# Shaping a nanobody against thioredoxin

The surface this nanobody covers on thioredoxin, a small redox protein, takes in the active-site tryptophan, neighboring loops and the edges of nearby helices.

Target sequence: MVLAITDQTFEEEVLKSTQPVLVDLWAPWCGPCRMVGPIIESLSEKNKGKFKFCKLNVDENQRIASSYNIMSIPTLMFFKDSKVVDMVVGAVPEEALQQKIDSLLS

Starting nanobody: QVQLQESGGGLVQAGGSLRLSCAASGRNYRIEGMGWYRQAPGKERELVATIIRSGSATYADSVRGRFTIARDNAKNTVYLQMNSLNPEDTAVYYCNAGVRGKSAPYVLLYWGQGTQVTVSS

Predicted complex (target, then binder):
Amino acid sequence: MVLAITDQTFEEEVLKSTQPVLVDLWAPWCGPCRMVGPIIESLSEKNKGKFKFCKLNVDENQRIASSYNIMSIPTLMFFKDSKVVDMVVGAVPEEALQQKIDSLLS
Amino acid sequence: QVQLQESGGGLVQAGGSLRLSCAASGRNYRIEGMGWYRQAPGKERELVATIIRSGSATYADSVRGRFTIARDNAKNTVYLQMNSLNPEDTAVYYCNAGVRGKSAPYVLLYWGQGTQVTVSS
């Protein structure tokens, strides 16, 4: 299950998370973002209990996107221990994202 | 490769109207969506309105019914018609566009430099 977060909930849901977090930065009008959505949902089921999955609509949540200098979408940010530890830009295959998840769980 | 040029800002009395324009220039790109955002002094930048390629528009609740976003395909320009302005609409208004290259798996976000709108009571 992918949790929709906002500028106001980001600290609690992402930075204070005890699990590693993937944050999907997206917008409704973004074609490639719509290709990534189902992939992130699938990954959230496969990694339930081990990894947290969030999405942030950048149209409605400008503070987080600006503070991380986001210049393209979709952007997938990986957080661990309150820090960004990896970023992926663009629609990529599920297997590529699972490999990054696996490396962060080890 | 894409440049956004805003125009149409200025000073207007409460109850008045302004029309903002944002012209996109450049070649070999597709605009997936455009929007207007605003930032008042001491506040965070907020969404005002968006419009996608199909012409479908979305508005913030605070401007619904008063503002209209529209496209002029011949001029590659997006407009924000602002009616019934009140002092709370005072802000710098920014044009934003999401631009996709052919077959790119992502959209690049471009911002204009902003145009000041000031509504006096």

All structures and binding effects described here are computed, not measured. Residues are numbered sequentially along each chain, without an antibody numbering scheme. Each variant is built on the reference, the best design so far, and compared with it.

## 1. What does R100W do in CDR3?

It is predicted to be deleterious. Arginine and tryptophan both rest against target Pro32, at a helix tip, so the bulky ring finds no new partner. The contacts leave the drop unexplained.

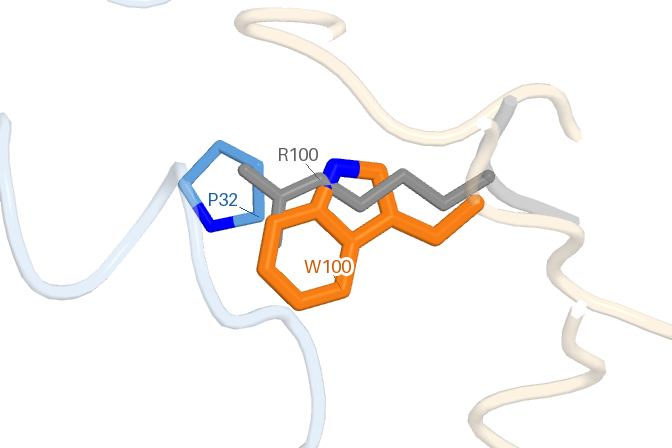
R100W beside target Pro32, with the old side chain gray, the new one orange and target residues blue. These views use one predicted model apiece and draw its polar contacts as dashes; the text follows the consensus of the predictions, so the two can differ.

## 2. How does L109N fare?

It ranks far lower. In CDR3, Leu109 lies against target Trp29, Met71 and Ile73, and its backbone hydrogen-bonds to that of Met71. Asparagine yields no reliable pose, plausibly because a polar amide suits these greasy neighbors poorly.

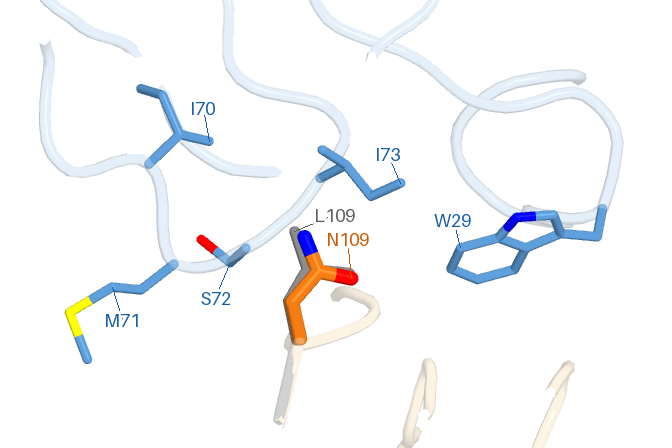
L109N laid onto the reference pose, near target Trp29, Met71 and Ile73.

## 3. What about L109Y?

The calculation disfavors it, again without a dependable pose. A rigid, hydroxyl-bearing ring may fit badly where leucine nestles among the target's nonpolar side chains.

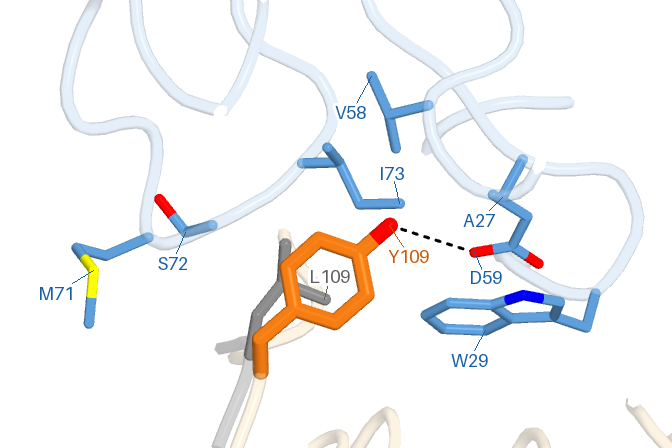
L109Y with target Trp29, Asp59, Met71 and Ile73.

## 4. What follows from G98P?

It is predicted to be strongly deleterious. Gly98 in CDR3 only grazes target Trp29, and with proline the binder's placement becomes uncertain. The loop may need glycine's small size or backbone freedom.

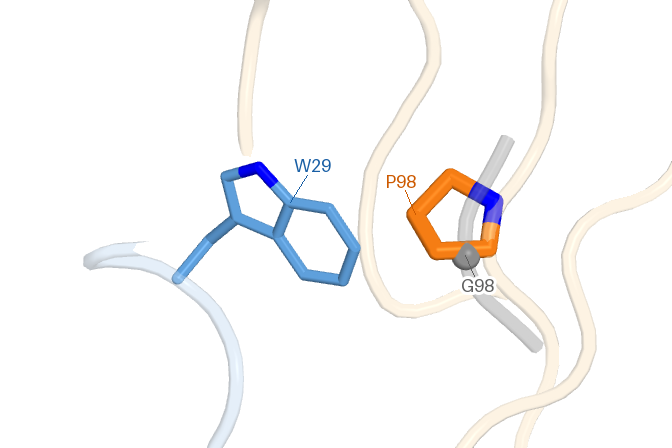
G98P next to target Trp29.

## 5. Where does L109F rank?

It ranks lower. Phenylalanine keeps leucine's contacts and adds target Ser72, but the binder's framework Trp111 loses touch with target Gln62. Shape seems to matter here as well as hydrophobicity.

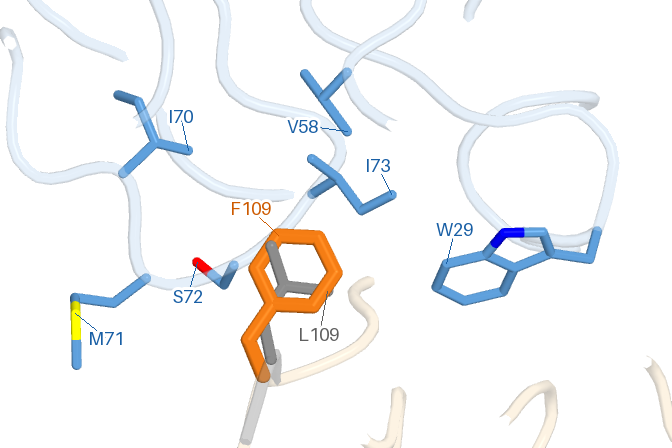
L109F among target Trp29, Met71, Ser72 and Ile73.

## 6. How does L108F compare?

It is predicted to be neutral. Leu108 in CDR3 brushes target Met71 and Ser72, whereas phenylalanine settles against Met71. The closer contact brings no clear gain, so the starting design remains the reference.

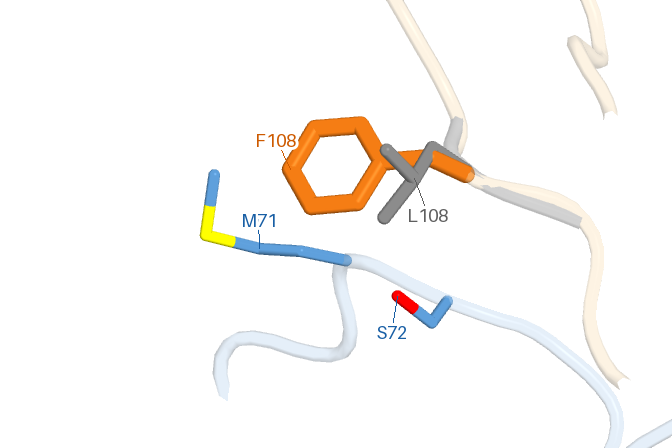
L108F beside target Met71 and Ser72.

## 7. What comes of G33Y+V107L?

The pair is disfavored. In CDR1, Tyr33 presses on target Trp29, which glycine scarcely reached, while binder Glu32 loses that contact. In CDR3, Leu107 retains valine's packing on target Trp29, Cys30 and Pro32 and its backbone bond to Ile73. Crowding around Trp29 is possible, but neither change can be singled out.

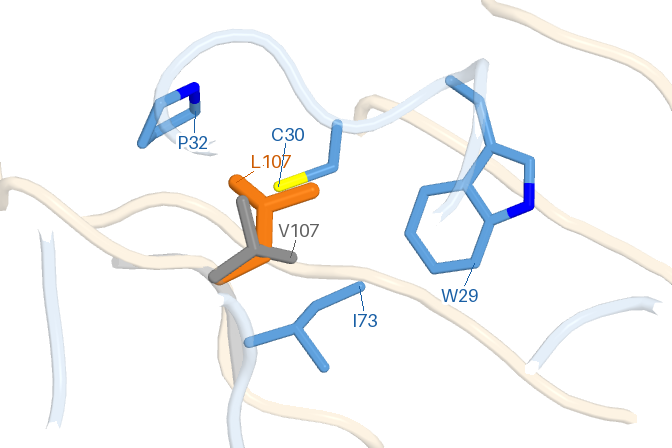
V107L with target Trp29, Cys30, Pro32 and Ile73.

## 8. How does G98N+P105Y turn out?

This variant ranks lower. Asn98 moves against target Trp29, and Tyr105 in CDR3 adds target Met35 to proline's packing and backbone bond with Ala91. Contacts shift elsewhere too: binder Glu44 gains a hydrogen bond to target Gln8, but binder Glu32 and Arg100 leave Trp29 and Pro32, respectively. The gains apparently fail to offset the disturbance.

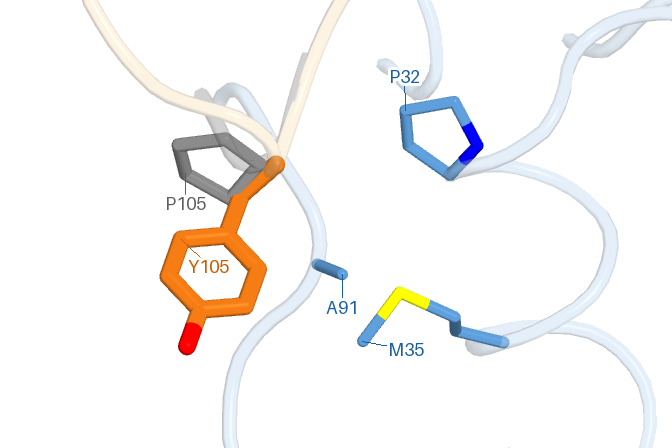
P105Y near target Pro32, Met35 and Ala91.

## 9. What is the effect of G98E+L109F?

It ranks far lower, with no trustworthy pose. Phenylalanine alone costs less, suggesting that glutamate adds harm, perhaps by bringing bulk near target Trp29 and negative charge near Asp59.

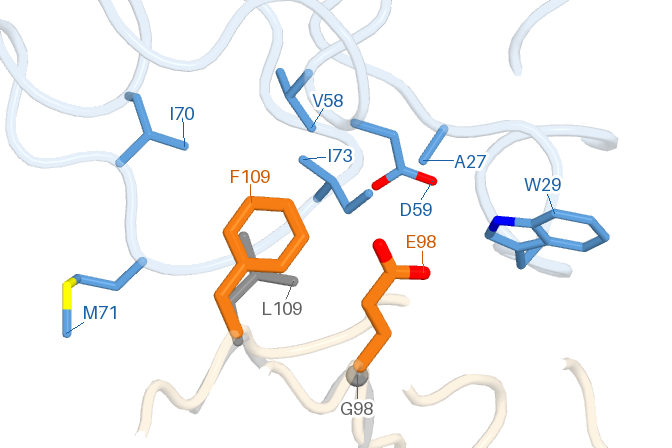
G98E+L109F with target Trp29, Asp59, Met71 and Ile73.

## 10. What does Y106F do?

It is predicted to be neutral and is not kept. Tyr106 in CDR3 lies against target Gly90 and the strand residue Val89, while phenylalanine keeps only Val89. The hydroxyl appears dispensable in this setting.

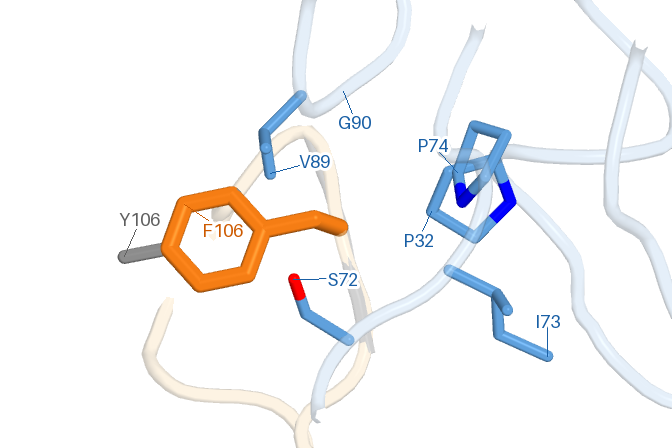
Y106F near target Val89 and Gly90.

## 11. How does P105N fare?

It is predicted to be beneficial and becomes the reference. Asparagine preserves proline's packing and backbone bond with target Ala91, reaches Gly90, and adds a side-chain hydrogen bond to the Ala91 backbone. A small amide is well suited to pairing with an exposed loop backbone, which probably explains the gain.

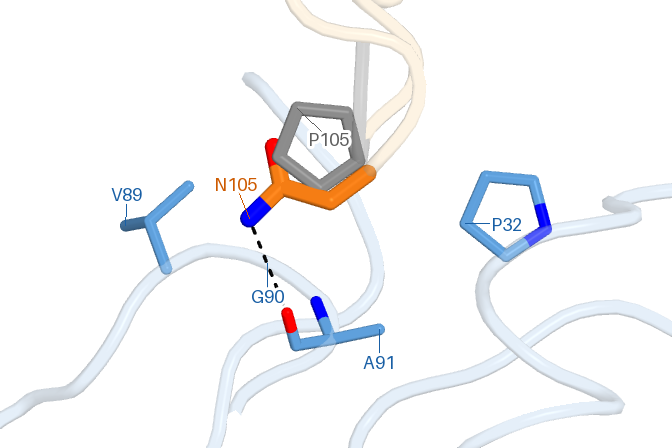
P105N beside target Gly90 and Ala91.

## 12. Where does R100L+L108R rank?

It ranks higher, and both changes are carried forward. Leu100 takes over arginine's contact with target Pro32, a reasonable nonpolar match. Arg108, like leucine, only skims target Met71 and Ser72, where a charge may stay in water. Binder Trp111 loses its contact with target Gln62. The contacts do not explain the gain or show which change supplies it.

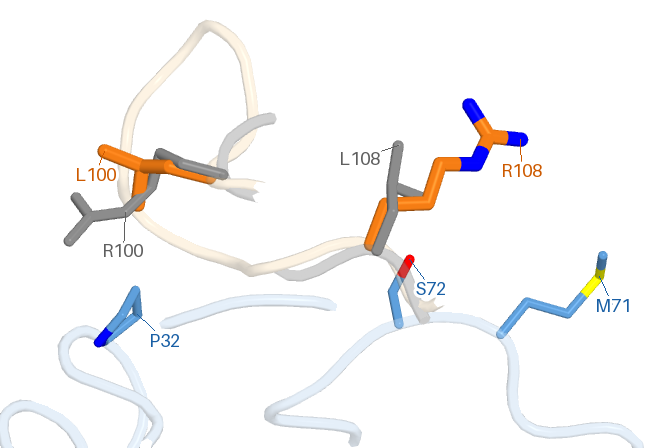
R100L+L108R with target Pro32, Met71 and Ser72.

## 13. What follows from V107I+R108D?

The calculation strongly disfavors it and finds no reliable pose. Isoleucine enlarges the side chain seated against target Trp29, Cys30 and Pro32, while aspartate reverses the charge next door in the binder. Either could be responsible.

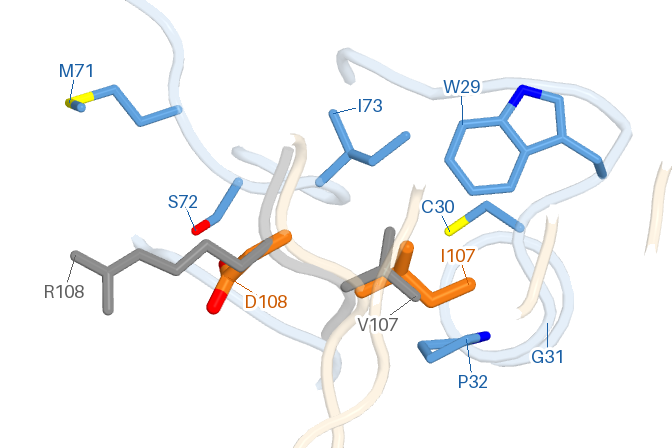
V107I+R108D laid onto the reference pose, near target Trp29, Pro32, Met71 and Ile73.

## 14. How does Y106F+L109A compare?

It ranks far lower. Ala109 keeps the backbone bond to target Met71 but gives up leucine's packing on Trp29, Met71 and Ile73. Phe106 slips off Val89, and binder Glu32 leaves Trp29. Since Y106F is neutral on the earlier reference, shortening residue 109 is the likelier cause.

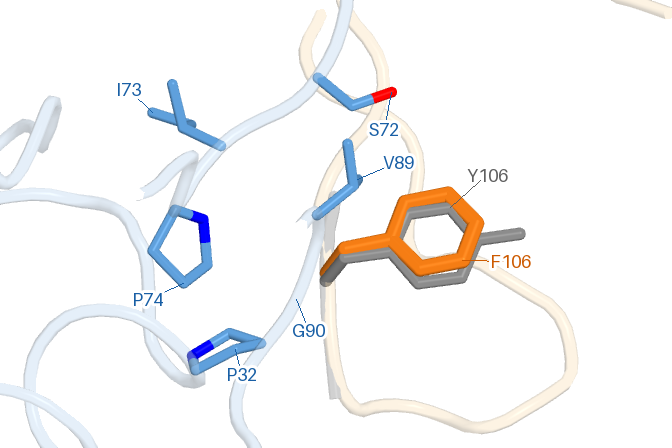
Y106F near target Pro74, Val89 and Gly90.

## 15. What comes of L109M?

It is predicted to be neutral, and leucine stays. Methionine maintains leucine's contacts and reaches target Ile70, although binder Glu32 loses Trp29. A flexible nonpolar chain of similar size seems to fit where rings fit less well.

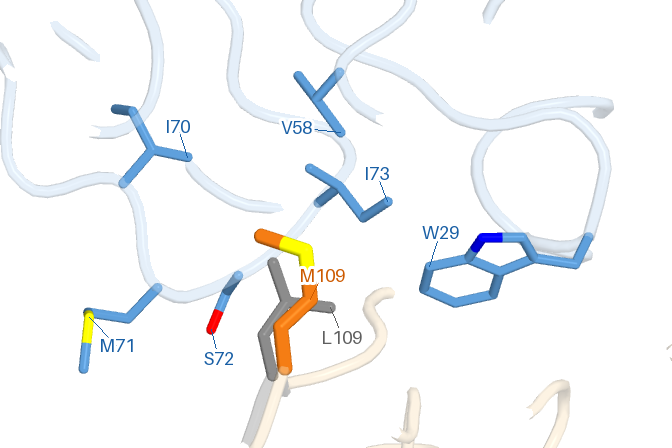
L109M among target Trp29, Ile70, Met71 and Ile73.

## 16. What is the effect of I52T in CDR2?

The calculation favors it, making it the new reference. Threonine touches target Trp29 as isoleucine does. Meanwhile binder Thr50 gains contact with Trp29, and framework Tyr37 and Trp111 close onto target Asp59 and Gln62, respectively. The smaller side chain may let this whole face sit more snugly.

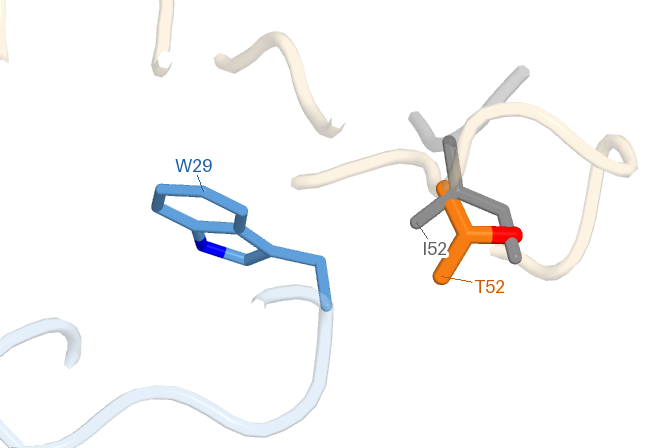
I52T beside target Trp29.

## 17. How does G98R+N105I turn out?

It is predicted to be strongly deleterious. Arg98 packs against target Trp29 and forms a salt bridge with Asp59, but binder Glu32 and Thr50 lose Trp29, and Tyr37 loses its packing on Asp59. Ile105 keeps asparagine's other contacts but cannot make its side-chain hydrogen bond to Ala91. Both changes may contribute, and the salt bridge does not compensate.

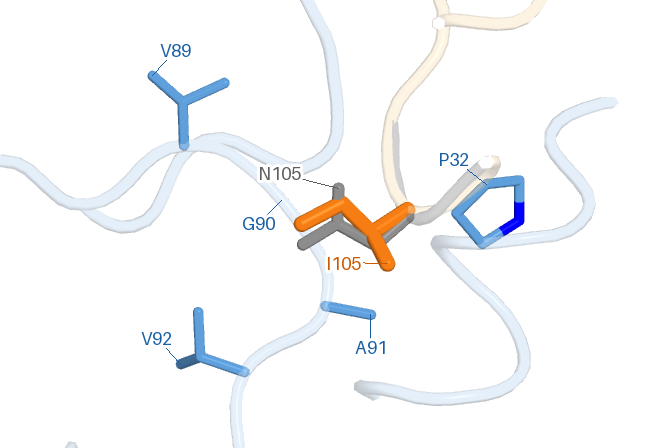
N105I near target Gly90, Ala91 and Val92.

## What does this surface want from a binder?

The best design carries I52T+R100L+P105N+L108R. It ranks far higher than the start, and its interface is predicted with confidence.

Final nanobody: QVQLQESGGGLVQAGGSLRLSCAASGRNYRIEGMGWYRQAPGKERELVATITRSGSATYADSVRGRFTIARDNAKNTVYLQMNSLNPEDTAVYYCNAGVLGKSANYVRLYWGQGTQVTVSS

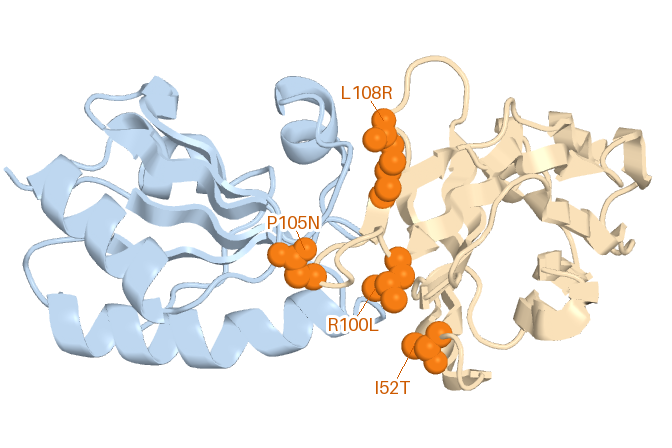
The final complex, with the target pale blue, the binder pale orange and the side chains that differ from the start as orange spheres.

The predictions favor a binder that surrounds target Trp29 with modest side chains and pairs its CDR3 backbone with target Met71, Ile73 and Ala91. Binder Val107 and Leu109 form the nonpolar center, and methionine is an acceptable substitute at 109. Asn105 supplies an amide for the Ala91 backbone, and the small Thr52 sits beside Trp29. An aromatic ring at 106 covers target Val89, while framework Tyr37, Arg45, Leu47 and Trp111 engage the Asp59 and Gln62 patch. Leu100 and Arg108 are favored as a pair.

The calculation disfavors polar or aromatic residues at 109, probably very short ones too, and tryptophan at 100. It also supports keeping Gly98 and Val107: every variant replacing either ranks lower, although only G98P is tested alone. Extra contacts tend not to pay when existing ones are lost around Trp29.